Scientist: A lone arginine sits among the lysines at this site on our target, thioredoxin-dependent peroxiredoxin.

The target sequence is: MSELKIGDPAPDFNLAADGGRTIKLSDCRGKAVVVYFYPKDDTPGCTTEAQSFSALKPEFDALGVRIIGISPDTAAKHDRFKAKHGLAVDLAADTDSATCAAYGVWAEKSMYGKTYMGVERSTFLIKADGTIAQIWRKVKVPGHAEAILEAARGL

The starting minibinder, 92 residues long, is: SPEDEFMIEFAEFLNDYLTDEQKRRFFRDNPDYARRLYRSLRRLIRELGEEETVRLLAEALFDMLMRYGSRGPERSREIARRAAEYFVRLAR

Folding the sequences together gives this model.
Amino acid sequence: MSELKIGDPAPDFNLAADGGRTIKLSDCRGKAVVVYFYPKDDTPGCTTEAQSFSALKPEFDALGVRIIGISPDTAAKHDRFKAKHGLAVDLAADTDSATCAAYGVWAEKSMYGKTYMGVERSTFLIKADGTIAQIWRKVKVPGHAEAILEAARGL
Amino acid sequence: SPEDEFMIEFAEFLNDYLTDEQKRRFFRDNPDYARRLYRSLRRLIRELGEEETVRLLAEALFDMLMRYGSRGPERSREIARRAAEYFVRLAR
């Protein structure tokens, strides 16, 4: 199966989210969407990334751009993560990793001679029509949310 | 195992903050660092308690980020403090 590329339709999802809500990508038509995939709630990198997006949320709101974070954690874990750190972004629960797999970010990782499946930190900027405008793979957390905001301004 | 989980989490931490080249330099200079750190943290938690161990690890991680990373001291210190709290809890 080939990787997603710029211009492809972004795979739809319909996921439980923090706050007892459900998030469906196809409901976001008419607005650009930032979908960022991260490995695990409450790790140092994932916390920094979520806080950075939360700090910039007013700027994304002014552009009419929605921000959705996705990880395999449950919606209940997302509730605790959000409350613990005062996060302002929506967090969707991909507990069976099917959305991560559809986006090509559920990857085999190899560390210390061991292999395991996990999320490769990635971000997709999705246009109002549901097509992918830009992709960031193997994301490094510092400065990332700012780079996404700049890209969103260029839509 | 808890040790293996710690080692994987430490590698993921480096992946979030260091470039691929910086990671290669770190692993070249510091073989087996994560395993040695895990074992040291478990001993230090027993001997000094969590609070002092967090302070010691934060300084060690700050020094590492300054040596291998490309962020300034202020950002590196904040990253190091957050990471130290996380890894001491994980080693506990």
């Amino acid at each position: 199966m080939s990787e997603l590329k710029i211009g492809d339709p972004a795979p739809d999802f319909n996921l439980a989210a923090d706050g007892g809500r459900t998030i469906k990508l196809s409901d976001c038509r008419g607005k650009a969407v930032v979908v960022y995939f991260y490995p695990k709630d409450d790790t140092p990198g994932c916390t920094t990334e979520a806080q950075s997006f939360s700090a910039l949320k007013p700027e994304f709101d002014a552009l009419g751009v929605r921000i959705i974070g996705i990880s395999p954690d449950t919606a209940a874990k997302h509730d605790r993560f959000k409350a613990k750190h005062g996060l302002a972004v929506d967090l969707a629960a991909d507990t069976d990793s099917a959305t991560c797999a559809a986006y090509g970010v559920w990857a085999e990782k190899s560390m210390y001679g061991k292999t395991y499946m996990g999320v490769e930190r990635s971000t997709f900027l999705i246009k109002a029509d549901g097509t992918i405008a830009q992709i960031w793979r193997k994301v490094k957390v510092p400065g990332h949310a700012e780079a996404i905001l700049e890209a969103a301004r260029g839509l | 195992s808890p040790e293996d989980e710690f080692m994987i989490e430490f590698a993921e931490f480096l992946n979030d903050y260091l470039t691929d080249e910086q990671k290669r330099r770190f692993f070249r200079d510091n073989p087996d660092y994560a395993r040695r750190l895990y074992r040291s943290l478990r001993r230090l938690i027993r001997e000094l308690g969590e609070e002092e161990t967090v302070r010691l690890l934060a300084e060690a991680l700050f020094d590492m980020l300054m040596r291998y990373g490309s962020r300034g001291p202020e950002r590196s210190r904040e990253i190091a403090r957050r990471a130290a709290e996380y890894f001491v809890r994980l080693a506990r």

How do they meet?

Colleague: All the structures and outcomes here are computed, and none is measured. That arginine, target R121, forms a salt bridge with D16 on the binder's first helix. Along the same helix, binder D4, E9 and E12 pair with target K114, K40 and K109, while the fifth helix rests against target P44. Each mutant is compared with the parent sequence, meaning the best design so far.

Scientist: What happens with E9V and E12V?

Colleague: The mutant scores far below the parent sequence. Valine can replace neither salt bridge, nor the hydrogen bond from binder E12 to target Y116. Those losses are a likely cause, though no reliable bound structure emerges.

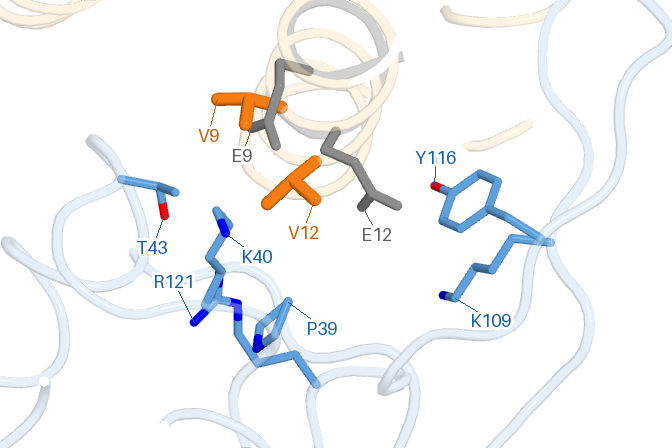
E9V and E12V near target K40, K109 and Y116, with old side chains gray, new ones orange and target residues blue. These views use one predicted model apiece and draw its polar contacts as dashes; the text counts only contacts that most of the models share.

Scientist: And D16Q alone?

Colleague: Predicted affinity falls steeply. Binder D16 pairs with target R121, nestles against G45 and V141, and bonds backbone to backbone with V141. The mutant's placement is uncertain, but glutamine, neutral and longer, probably suits neither the arginine nor the close fit.

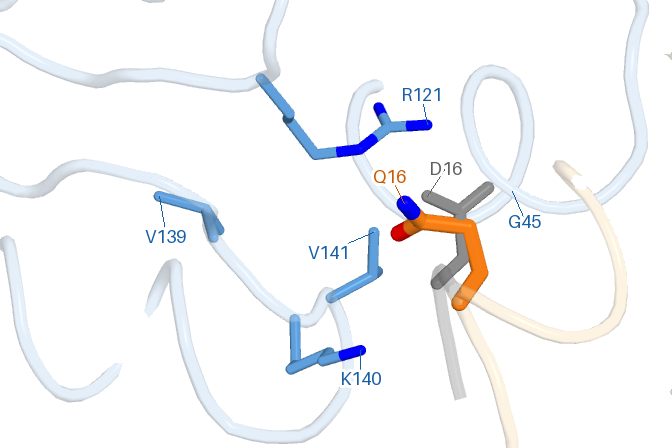
D16Q beside target G45, R121 and V141.

Scientist: What about E9A, E12F and F27K?

Colleague: That scores far lower, with no trustworthy pose. Binder F27, in the second helix, only grazes target Y112 beforehand, so I suspect the two missing acids, although the effects can't be separated.

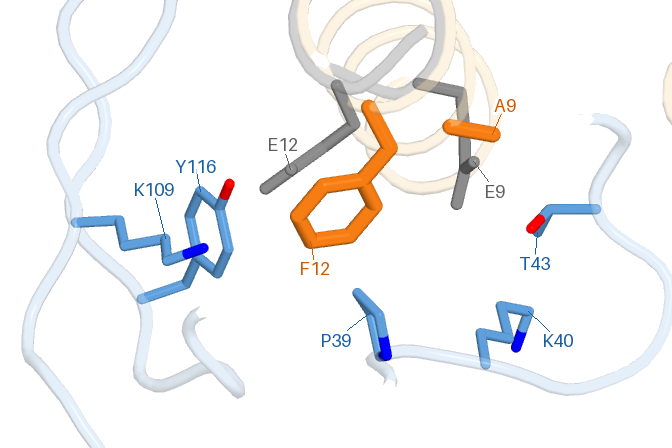
E9A and E12F near target K40, K109 and Y116.

Scientist: How do F13L, Y17Q and Y86S fare?

Colleague: They score far below the parent sequence. There, binder Y17 lies against target G45 and P142 and hydrogen-bonds to T48, binder Y86 covers target T43 and P44, and binder F13 brushes that same P44. Removing three rings plausibly strips away packing around the prolines, but the new arrangement is unresolved.

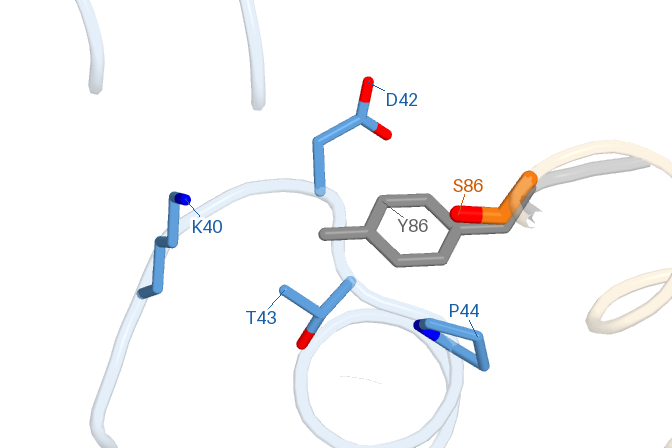
Y86S, laid onto the parent's pose, near target T43 and P44.

Scientist: And N15D with Y17D?

Colleague: Predicted affinity again falls sharply, and the binder has no dependable placement. Binder N15 originally hydrogen-bonds to target K140. Aspartate might disturb that, and it can hardly replace the ring of binder Y17, so either mutation could be responsible.

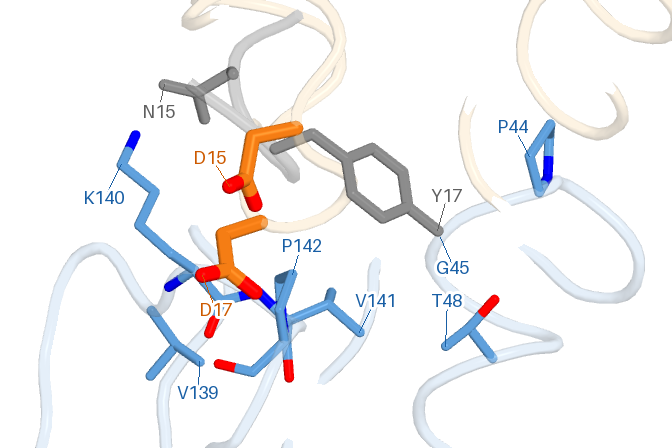
N15D and Y17D, overlaid on the parent's pose, near target T48, K140 and P142.

Scientist: What do M7G, R71L and Y86F do?

Colleague: Predicted affinity rises greatly, and this mutant becomes the parent sequence. Binder F86 keeps the packing on target T43 and P44, and binder L71, in a loop, keeps that on target P142. Binder G7 largely withdraws from target Y112, which binder A34 now meets, and binder Y17 gains target V141. Less polar side chains may suit the prolines, but no single mutation can take the credit.

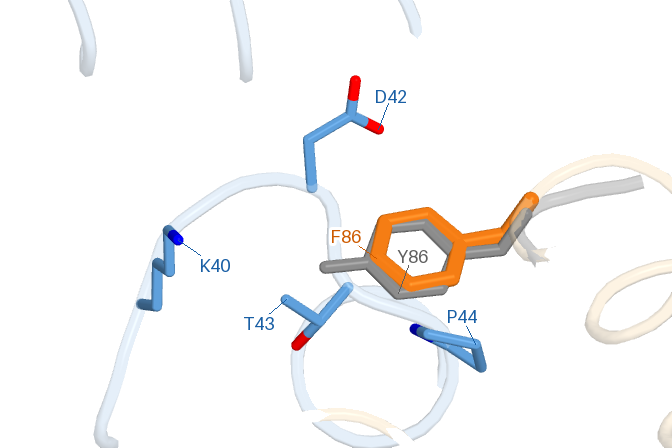
Y86F against target T43 and P44.

Scientist: What about E12T by itself?

Colleague: It scores below the new parent sequence. Threonine gives up the salt bridge to target K109 and the hydrogen bond to Y116, and merely skims target P39 and R121. This position seems to need glutamate's reach and charge.

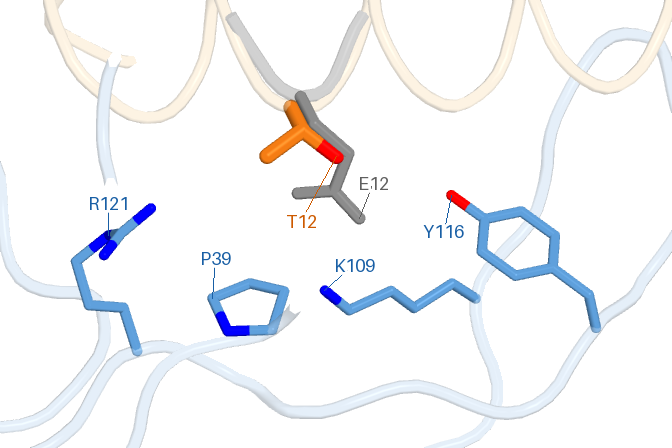
E12T among target P39, K109, Y116 and R121.

Scientist: And G72D with R75E?

Colleague: This mutant scores above the parent sequence and replaces it. The contacts don't explain why: binder loop position 72 has no stable partner, position 75 in the fifth helix only brushes target P142, and binder Y17 even loses its hydrogen bond to target T48. Extra negative charge may complement this lysine-rich site.

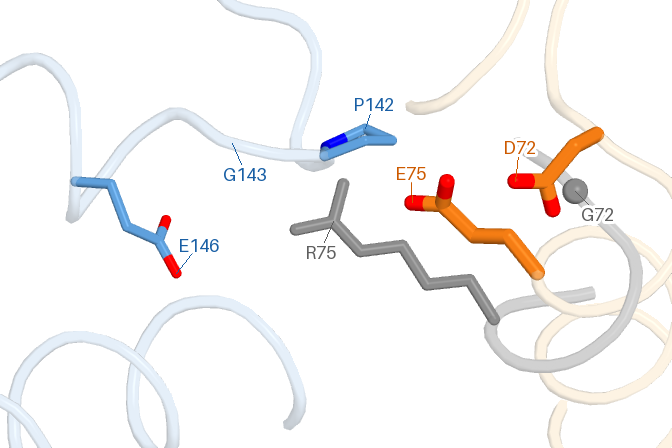
G72D and R75E with target P142, G143 and E146.

Scientist: How about E9W and L18V?

Colleague: Predicted affinity falls. Tryptophan lies against target P39, K40 and T43 but forfeits the salt bridge, while binder loop residue 18 keeps its backbone hydrogen bond to target K140. Packing may be a poor substitute for the charge pair, though valine could also contribute.

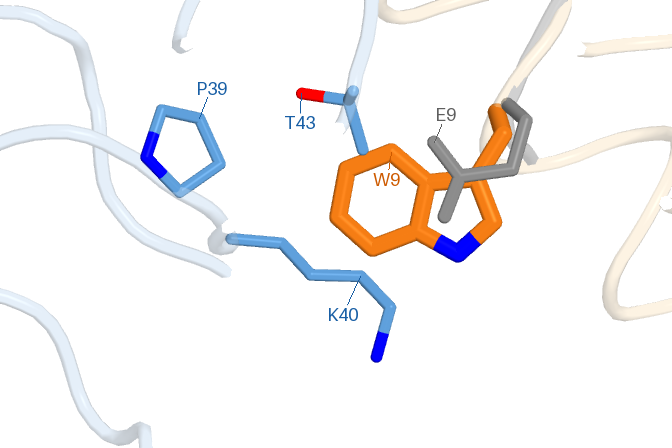
E9W beside target P39, K40 and T43.

Scientist: What does A83N do?

Colleague: Predicted affinity rises, so N83 joins the parent sequence. By this stage the alanine, in the binder's fifth helix, hardly reaches target P44. The larger asparagine settles against it, which probably accounts for the gain.

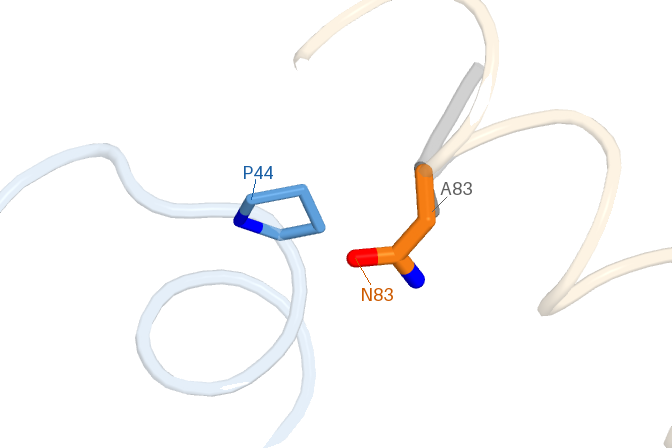
A83N beside target P44.

Scientist: And L41V with N83A?

Colleague: The pair scores below the parent sequence. Binder position 41, in the third helix, has no lasting target contact either way. Alanine loosens the packing on target P44, consistent with the previous result.

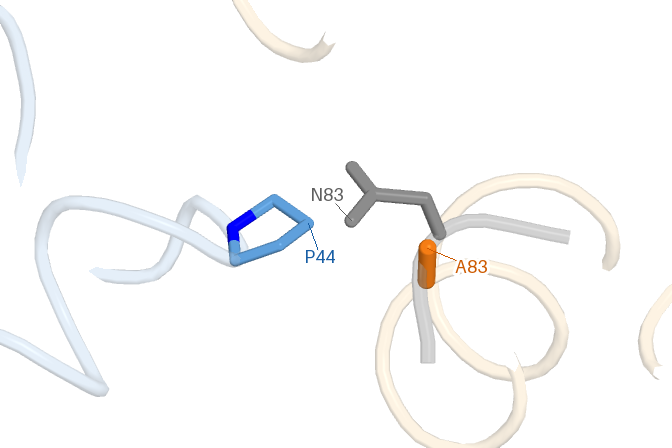
N83A beside target P44.

Scientist: What about T19S?

Colleague: It scores about level, and the parent sequence stays. Either side chain in this binder loop only grazes target K140, so threonine's methyl group appears to matter little.

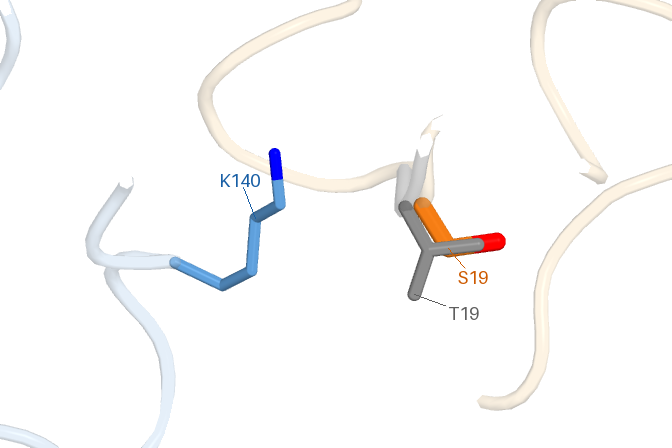
T19S near target K140.

Scientist: How do G7W, N15W and Y17K come out?

Colleague: Predicted affinity falls a long way. Binder W7 reaches target M111, K114 and Y116, and binder W15 reaches target K109. However, binder K17 loses the tyrosine's contact with target P142, and binder D16 loses its backbone bond to target V141. The bulky rings may shift the helix, or lysine may be unwelcome on this positive surface.

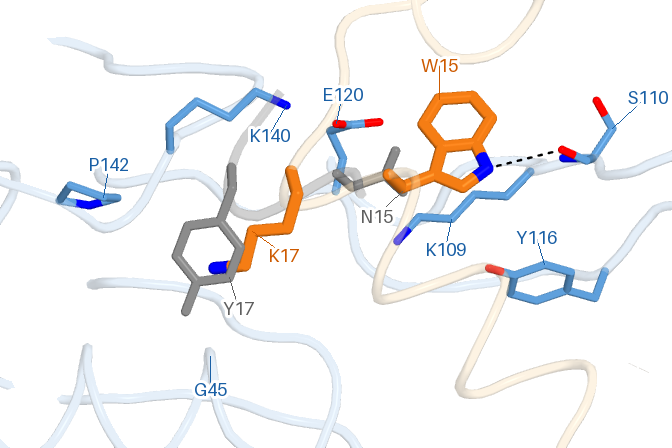
N15W and Y17K near target K109, K140 and P142.

Scientist: And D4E, I8R and F87L?

Colleague: Predicted affinity is essentially unchanged, so none is carried forward. Binder E4 still pairs with target K114, and binder R8 still lies on target M111 and Y116, presumably using its hydrocarbon stem. Binder position 87 has no steady partner on the target.

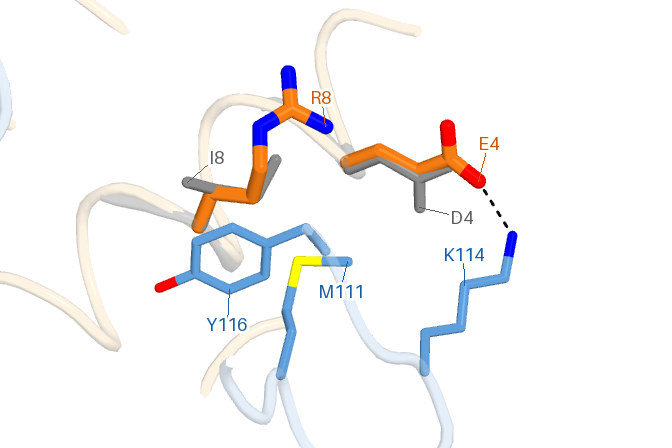
D4E and I8R near target M111, K114 and Y116.

Scientist: What about E9K with E12K?

Colleague: That mutant scores far below the parent sequence and cannot be placed with confidence. Positive side chains replace the acids facing target K40 and K109, probably turning attraction into repulsion.

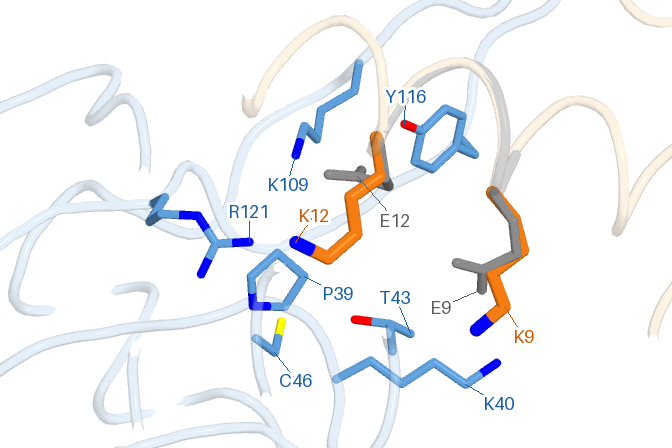
E9K and E12K, superimposed on the parent's pose, near target K40, K109 and Y116.

Scientist: And D4E with N83A?

Colleague: Predicted affinity falls. Here binder E4 only skims target M111 and K114, and binder A83 barely reaches target P44. Since D4E is tolerated in the earlier combination, N83A is the likelier cause, though the lost salt bridge may add to it.

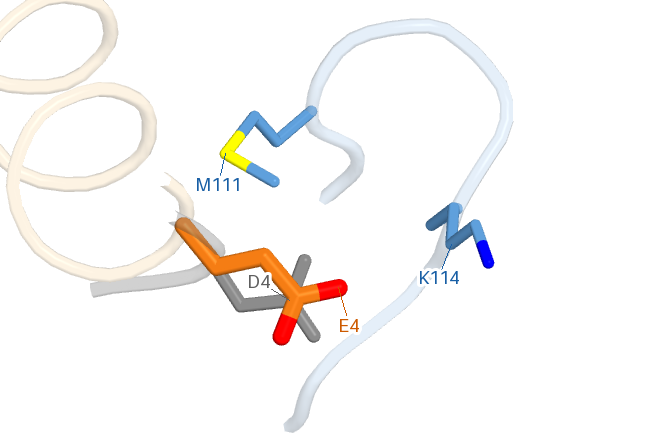
D4E near target M111 and K114.

Scientist: What happens with G7L, I8D and L18M?

Colleague: The mutant scores far lower. Binder D8 still touches target Y116 but loses M111. Binder L7 finds no stable contact, and binder M18 retains the backbone bond to target K140. A short, charged group on a hydrophobic patch is my suspect, but it isn't tested alone.

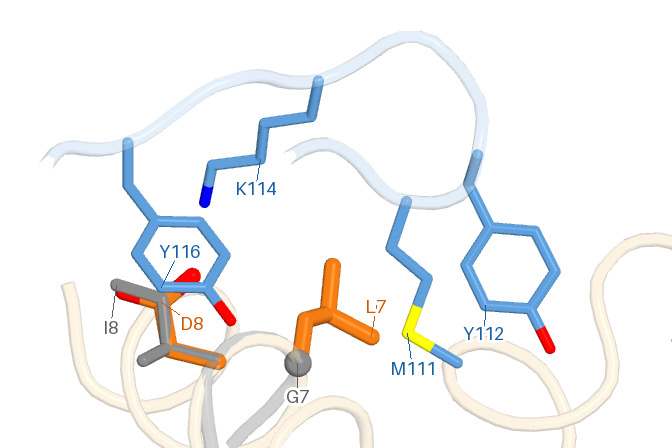
G7L and I8D near target M111, Y112 and Y116.

Scientist: And L44R with V54E?

Colleague: It scores on a par with the parent sequence, which is retained. These positions, in the binder's third and fourth helices, make no persistent target contact before or after, which fits the outcome.

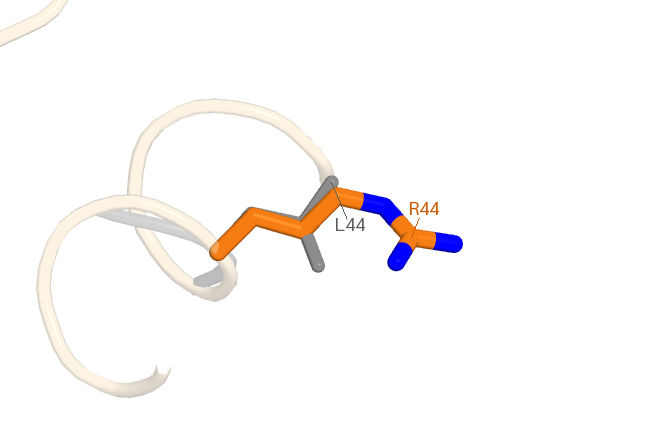
L44R, with no target residue near enough to draw.

Scientist: Which design is best overall?

Colleague: The one carrying M7G, R71L, G72D, R75E, A83N and Y86F. It scores far above the start, and its interface is predicted with confidence.

Its sequence is: SPEDEFGIEFAEFLNDYLTDEQKRRFFRDNPDYARRLYRSLRRLIRELGEEETVRLLAEALFDMLMRYGSLDPEESREIARRNAEFFVRLAR

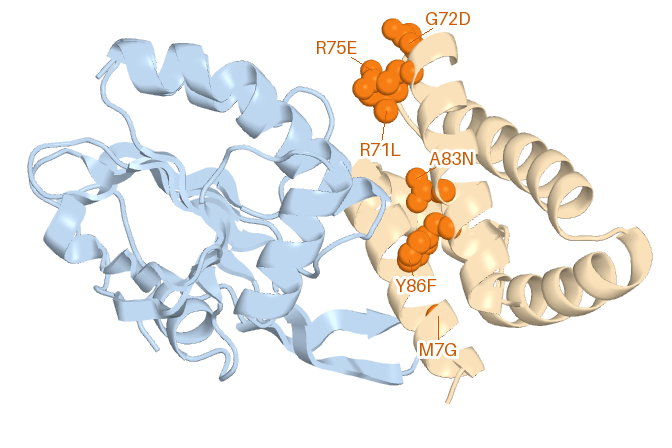
The final complex, with the target pale blue, the binder pale orange and side chains that differ from the start as orange spheres.

Scientist: So what does this target want from a binder?

Colleague: The predictions favor an acidic first helix, with binder D16 at target R121, E12 at target K109 and Y116, and E9 at target K40. Single mutations support the first two, while the case for E9 rests on combinations. Backbone hydrogen bonds to target K140 and V141 accompany these pairs.

They also favor uncharged packing on the prolines: binder Y17 and L71 on target P142, and binder N83 and F86 on target P44. Of those, only N83 has its benefit isolated. Binder position 8 appears to need enough hydrocarbon to cover target M111 and Y116.

The mutants to avoid, by these predictions, neutralize or reverse those acids, replace the ring at binder position 17 with a polar or charged group, put aspartate at 8, or shrink 83 to alanine. Adding tryptophans creates contacts, but none of those mutants raises predicted affinity.